The target is DndE, a protein involved in the sulfur modification of bacterial DNA. Its site combines a helical face (Gln10, Arg98, Leu101, Met102, Lys104, Asn105, Tyr109) with loop residues (Asn40, Glu42 and Tyr47 to Ile50).

Target sequence: MGFRLKTSIQTKEIFEELGSRMNLKPFALCKLAISISLSNSEPIENYESIDNNGLELNRQTITNQYDTLFKTLLEQHAGRHLSDDEYFPNQVKLHIDRGALMLKNRYNYSSNLEHFITQIVQENNNL

Starting nanobody: EVQLVESGGGVVQPGGSLRLSCVASRIDIRYYPMAWYRQTPGNQRDWLATIFGSGRTKYADSVKGRFTVSRDNAKNTVYLQMNSLRPEDTALYYCRDTVLHYWGQGTLVTVSS

A model of the two together, with the target as the first chain:
Amino acid sequence: MGFRLKTSIQTKEIFEELGSRMNLKPFALCKLAISISLSNSEPIENYESIDNNGLELNRQTITNQYDTLFKTLLEQHAGRHLSDDEYFPNQVKLHIDRGALMLKNRYNYSSNLEHFITQIVQENNNL
Amino acid sequence: EVQLVESGGGVVQPGGSLRLSCVASRIDIRYYPMAWYRQTPGNQRDWLATIFGSGRTKYADSVKGRFTVSRDNAKNTVYLQMNSLRPEDTALYYCRDTVLHYWGQGTLVTVSS
């Protein structure tokens, strides 16, 4: 079981941009990225990260006291049990990297922060 | 707005070949797994092939060995090489980004004598 993960370079760049513009820390952006990725019905196994050369984050910073909840949500999305290694860092990294792309797209087409947050909430409710 | 534009469809005899193209705008296909689907009238869209950011590919059993997906990252374009075409391959062919779920308008392939 790993304690750290590295994002893709693309995720690092997205989080630096969004973090600066919205005054959000990388760990908050990780939670948002995972949340929006979970709203995507495409199996996470059909996504691949291009690299491991981005941000290095530890498990406690990403999931904190909600690690069991995150694992349950990822298992529900996958439709099966996940071993600890498959859950972290493997699938968590994939959801962060896929979610970062989704967050960037929503941000580019949102008129302001309030609209951006509303779109993310609406997409999760429509799952 | 993300746009996907398919081209290369046409009429071809059984046993023939076609190469379809899908040009993507406003996404970098290196980071977005891209897929090909096809649809016949009255049916759901059927998944055919996916190409991932790494270049790894997956194929549906119905087309494995006959169809090859590829890409040109510099042109932001995904291709579907279709060989040994059969009448049952007649369909409207779509490309799709599998992260944001945008679809193209499709390109028609007709395989007939």

Numbering runs sequentially along each chain, without an antibody scheme. Every structure and every effect on binding here is a computational call, not a measurement. Each variant is built on, and compared with, the best nanobody so far, called the working design. Swaps are always in the binder.

What do Ser54 to Glu and His101 to Tyr do to binding?

Result: They enhance predicted binding, and both carry forward. In CDR3, Tyr101 keeps the histidine's contact with target Asn40, though not its hydrogen bond, and reaches target Glu42 and Arg98, hydrogen-bonding to the latter. In CDR2, position 54 trades a hydrogen bond to target Glu48 for contact with Ile50. The binder resettles, bringing its Arg26 to target Asn105 and Tyr109. Neither swap can be credited alone.

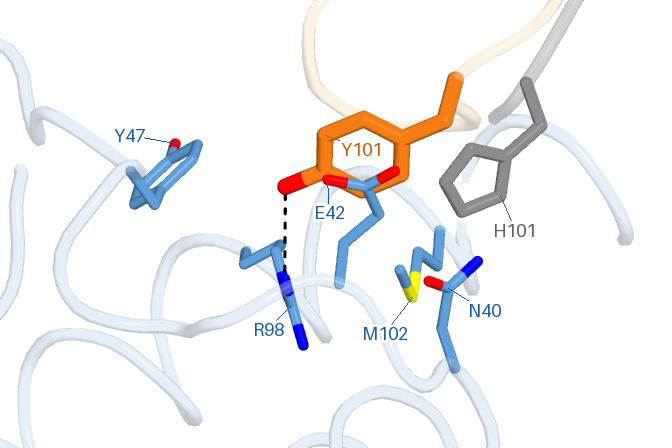
His101 to Tyr near target Asn40, Glu42 and Arg98, with the old side chain gray, the new one orange and target residues blue. Each close-up shows one of several predicted models, with close polar atoms joined by dashes; the description keeps to bonds found in a majority of the models.

Is the variant with Arg30 to Asn and Tyr32 to Leu better or worse at binding?

Result: Far worse, by prediction. Position 30 in CDR1 has no lasting contact either way. Tyr32 lies against target Leu101 and Asn105 and hydrogen-bonds to their backbone; leucine, lacking a hydroxyl, keeps only the Leu101 contact. The binder moves and its Arg26 loses contacts too.

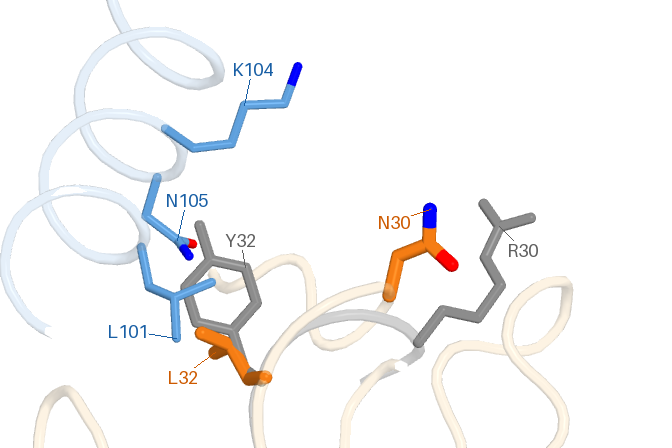
Arg30 to Asn and Tyr32 to Leu, with target Leu101, Lys104 and Asn105.

Does the variant with Arg26 to Ile and Tyr101 to Val retain, exceed or fall short of the working design's binding?

Result: It is predicted to fall far short. No reliable complex emerges. The swaps remove CDR1's Arg26, which hydrogen-bonds to the backbone of target Tyr109, and the tyrosine that reaches target Arg98. Either loss could be responsible.

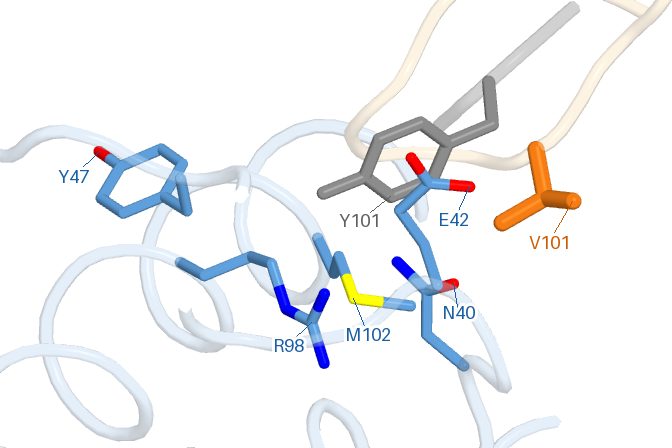
Tyr101 to Val, with target Asn40, Glu42 and Arg98.

What is the call on Tyr32 to Arg: keep, cut or indifferent?

Result: Cut; predicted binding worsens sharply. The binder's placement becomes uncertain. Arginine can donate hydrogen bonds, but a flexible, charged chain is probably a poor substitute for a ring resting on target Leu101 and Asn105.

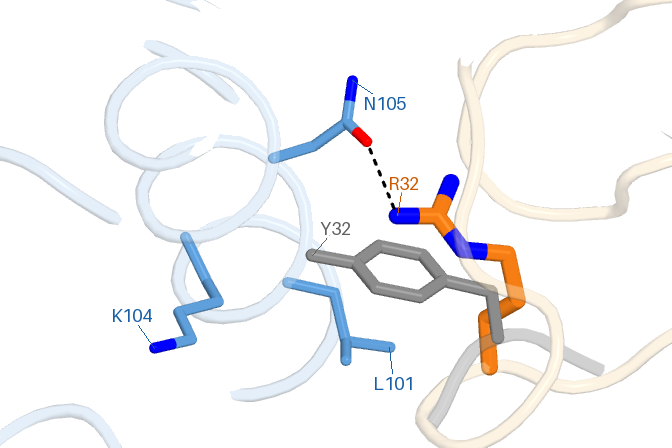
Tyr32 to Arg, with target Leu101, Lys104 and Asn105.

Do Tyr31 to Arg and Thr98 to Asn make a stronger or weaker binder?

Result: A much weaker one, as modelled. Position 31 in CDR1 keeps its backbone hydrogen bond to target Gln10 but loses contact with Lys104, whose positive charge may repel arginine. Binder Tyr32 also loses its bond to target Asn105. Position 98 in CDR3 only grazes target Tyr47 before and after.

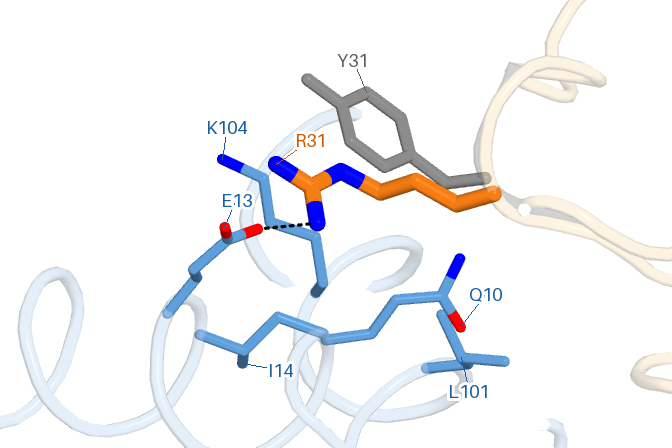
Tyr31 to Arg, with target Gln10, Leu101 and Lys104.

Where does the variant with Tyr32 to Gly and Tyr101 to Ser stand?

Result: Far behind the working design in predicted binding. No dependable arrangement is found. Two rings that supply both surface contact and hydrogen bonds disappear together, so their shares cannot be separated.

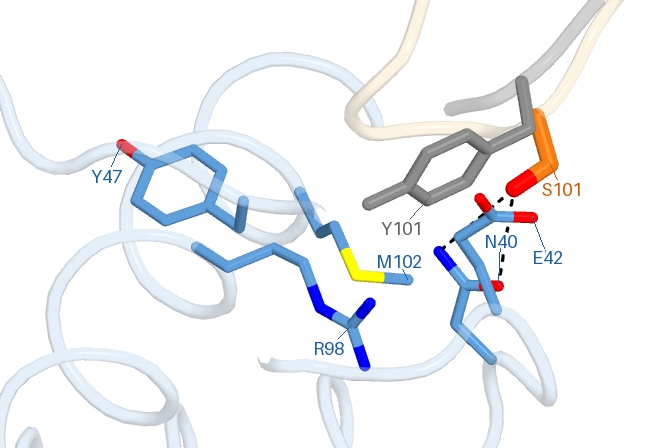
Tyr101 to Ser, with target Asn40, Glu42 and Arg98.

How do Ile27 to Val and Arg96 to Phe affect binding?

Result: They greatly impair predicted binding. Position 27 in CDR1 still just brushes target Asn105 and Tyr109. In CDR3, Phe96 gives up the arginine's salt bridge to target Glu42, and binder Tyr101 comes away from target Arg98. A bulky, nonpolar ring may disturb this polar corner, though neither swap is isolated.

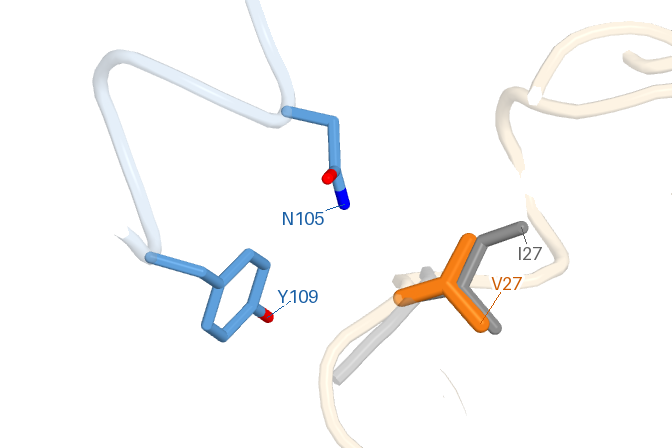
Ile27 to Val, with target Asn105 and Tyr109.

Is the Lys58 to Gln variant better or worse at binding?

Result: The prediction is far worse. Lys58 in CDR2 forms a salt bridge with target Glu48. With neutral glutamine there is no trustworthy bound structure, suggesting that this charge pair helps position the binder.

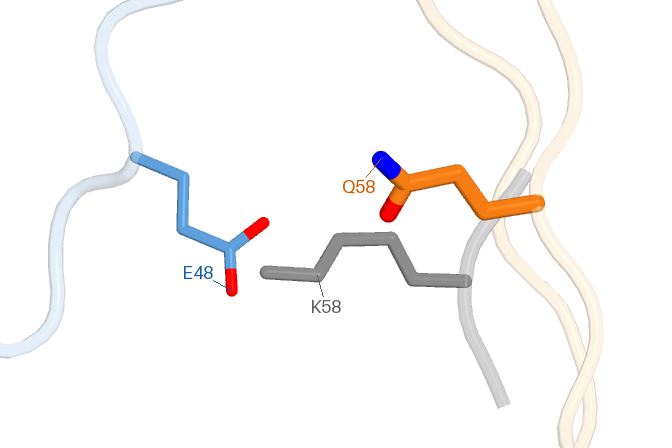
Lys58 to Gln, with target Glu48.

Does the Tyr101 to Ala variant retain, exceed or fall short of the working design's binding?

Result: It falls short in the prediction. Alanine scarcely reaches target Asn40 and loses Glu42 and Arg98. Binder Val99 gains contacts with target Asn40 and Tyr47, apparently too little to replace the ring and its hydroxyl.

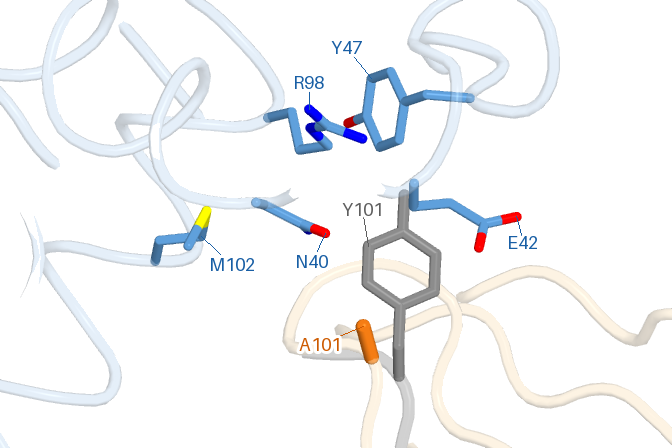
Tyr101 to Ala, with target Asn40, Glu42 and Arg98.

Keep, cut or indifferent: Gly53 to Pro with Glu54 to Asp?

Result: Keep both; predicted binding improves. Where glycine hardly meets target Gln10, proline sits against both Gln10 and Ile50, while the shorter Asp54 draws back from Ile50. Proline may fill a gap and stiffen CDR2, but the gain belongs to the pair.

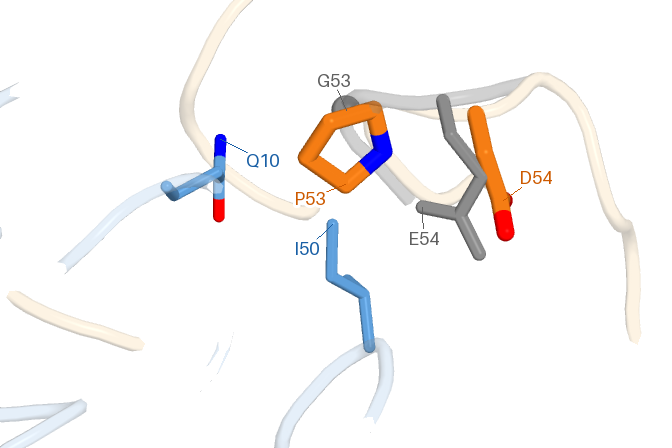
Gly53 to Pro and Glu54 to Asp, with target Gln10 and Ile50.

Do Arg26 to Ile and Val99 to Trp strengthen or weaken binding?

Result: They are expected to weaken it greatly. The complex cannot be modelled with confidence. Isoleucine cannot reproduce the arginine's side-chain bond to target Tyr109, and tryptophan may be too large where CDR3's Val99 meets target Leu101.

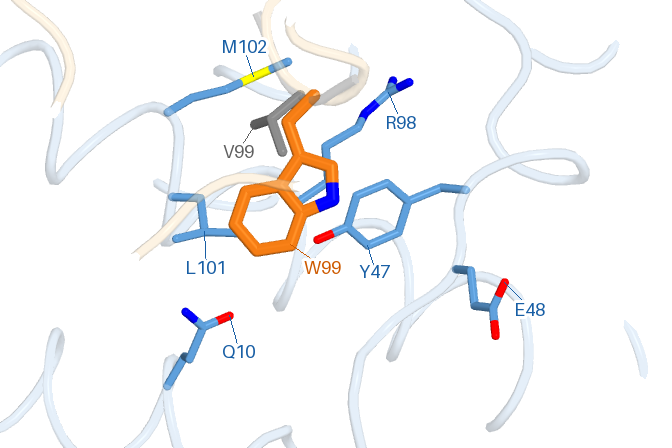
Val99 to Trp laid onto the working design's pose, with target Tyr47, Arg98, Leu101 and Met102.

Where does the variant with Pro53 to Phe and Tyr101 to Arg stand?

Result: Far behind in computed binding. Phe53 still contacts target Gln10 and Ile50. Arg101 hydrogen-bonds to target Asn40 and Ser41 but loses Arg98, a like charge. That loss, or proline's rigidity going, may outweigh the new bonds.

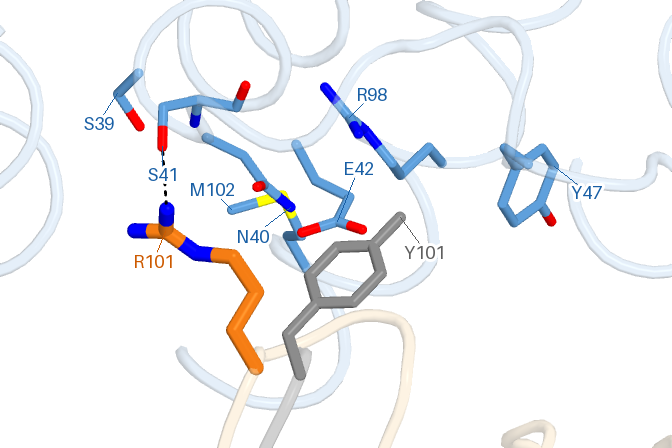
Tyr101 to Arg, with target Asn40, Ser41, Glu42 and Arg98.

What do Asp54 to Thr and Tyr101 to Trp do to binding?

Result: They impair it greatly, by prediction. Thr54 makes fuller contact with target Ile50. Trp101 still covers target Asn40 and Glu42 but no longer engages Arg98, hinting that a ring without tyrosine's hydroxyl is insufficient, although Thr54 may contribute.

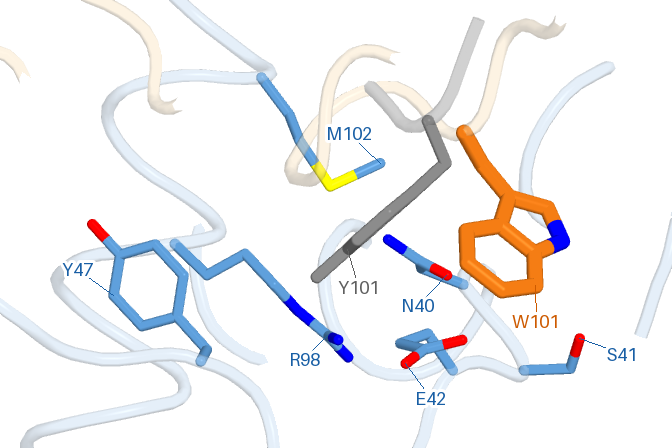
Tyr101 to Trp, with target Asn40, Glu42 and Arg98.

Is the Arg56 to Phe variant better or worse at binding?

Result: It is predicted to be worse. Arg56 in CDR2 joins Lys58 in pairing with target Glu48. Phenylalanine forfeits that salt bridge and finds no stable contact in exchange.

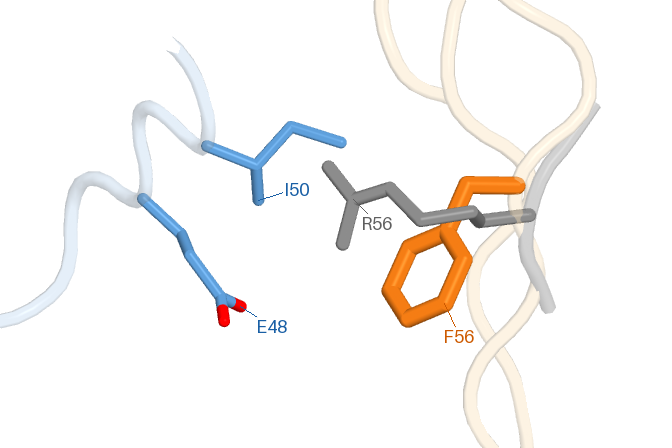
Arg56 to Phe, with target Glu48 and Ile50.

Does the Thr98 to Leu variant retain, exceed or fall short of the working design's binding?

Result: It exceeds it in the prediction, and Leu98 carries forward. Like threonine, leucine only skims target Tyr47, but neighbouring binder Val99 now reaches target Met102. The benefit may be indirect, through the shape of CDR3.

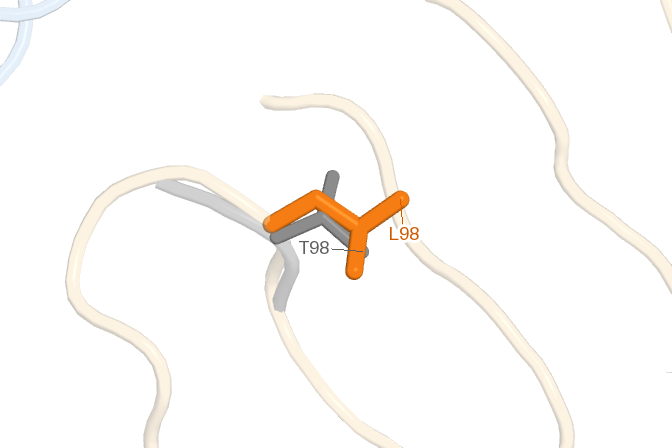
Thr98 to Leu, with no target residue near enough to draw.

What is the call on Arg96 to Lys: keep, cut or indifferent?

Result: Indifferent; predicted binding is about flat, and Arg96 stays. The salt bridge to target Glu42 fades to a slight touch, and binder Val99 loses target Met102. Neither contact seems essential here, perhaps because a positive charge remains near Glu42.

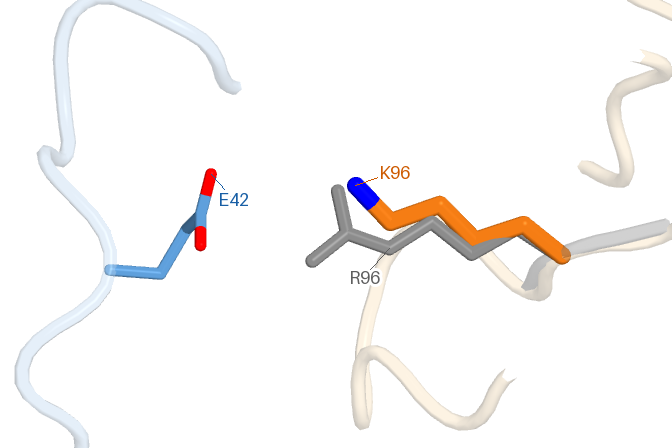
Arg96 to Lys, with target Glu42.

Do Tyr32 to Met and Phe52 to Thr make a stronger or weaker binder?

Result: A weaker one, as computed. Met32 loses the tyrosine's hydrogen bonds and only brushes target Leu101 and Asn105. Thr52 in CDR2 loses the ring's contacts with target Glu48 and Ile50. Binder Pro53 and Arg56 lose their contacts too, suggesting that Phe52 supports its loop.

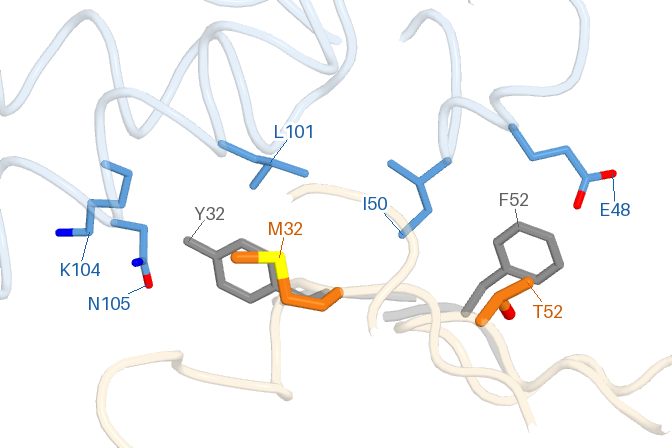
Tyr32 to Met and Phe52 to Thr, with target Glu48, Ile50, Leu101 and Asn105.

Where does the Tyr101 to Gly variant stand?

Result: Behind the working design in predicted binding. Glycine holds none of target Asn40, Glu42 or Arg98. As with alanine, a new backbone bond from binder Val99 to target Asn40 does not appear to compensate.

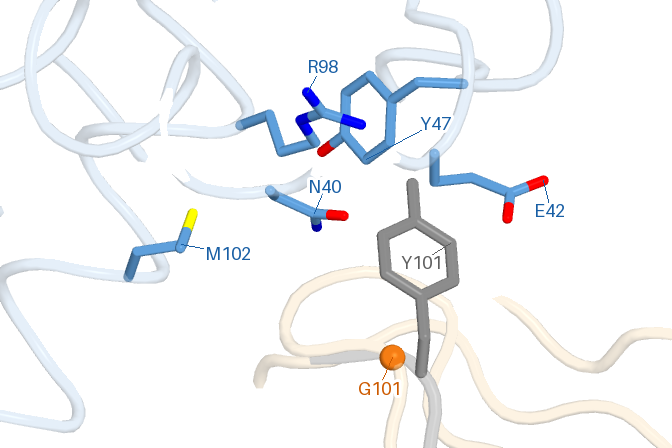
Tyr101 to Gly, with target Asn40, Glu42 and Arg98.

The best design overall carries Gly53 to Pro, Ser54 to Asp, Thr98 to Leu and His101 to Tyr. Its interface is modelled confidently, and it is predicted to bind far better than the start.

Final nanobody: EVQLVESGGGVVQPGGSLRLSCVASRIDIRYYPMAWYRQTPGNQRDWLATIFPDGRTKYADSVKGRFTVSRDNAKNTVYLQMNSLRPEDTALYYCRDLVLYYWGQGTLVTVSS

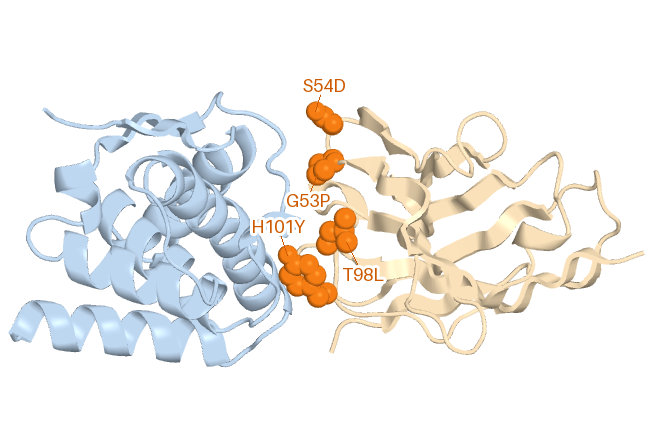
The final complex, with the target pale blue, the binder pale orange and side chains that differ from the start as orange spheres.

For this target, the predictions favor two binder tyrosines that combine a ring with hydrogen bonding: Tyr32 against target Leu101 and Asn105, and Tyr101 across target Asn40, Glu42 and Arg98. They favor positive side chains at binder positions 56 and especially 58, facing target Glu48, and accept arginine or lysine at 96. Leucine is preferred to threonine at 98, beside Val99 and Leu100 on the target's helix. With less certainty, since these change only in pairs, they favor keeping binder Arg26, Tyr31, Phe52, Pro53 and Asp54. They argue against shrinking Tyr101, putting arginine at 32 or removing either charge beside target Glu48, and more tentatively against bulky rings at binder positions 96 and 99.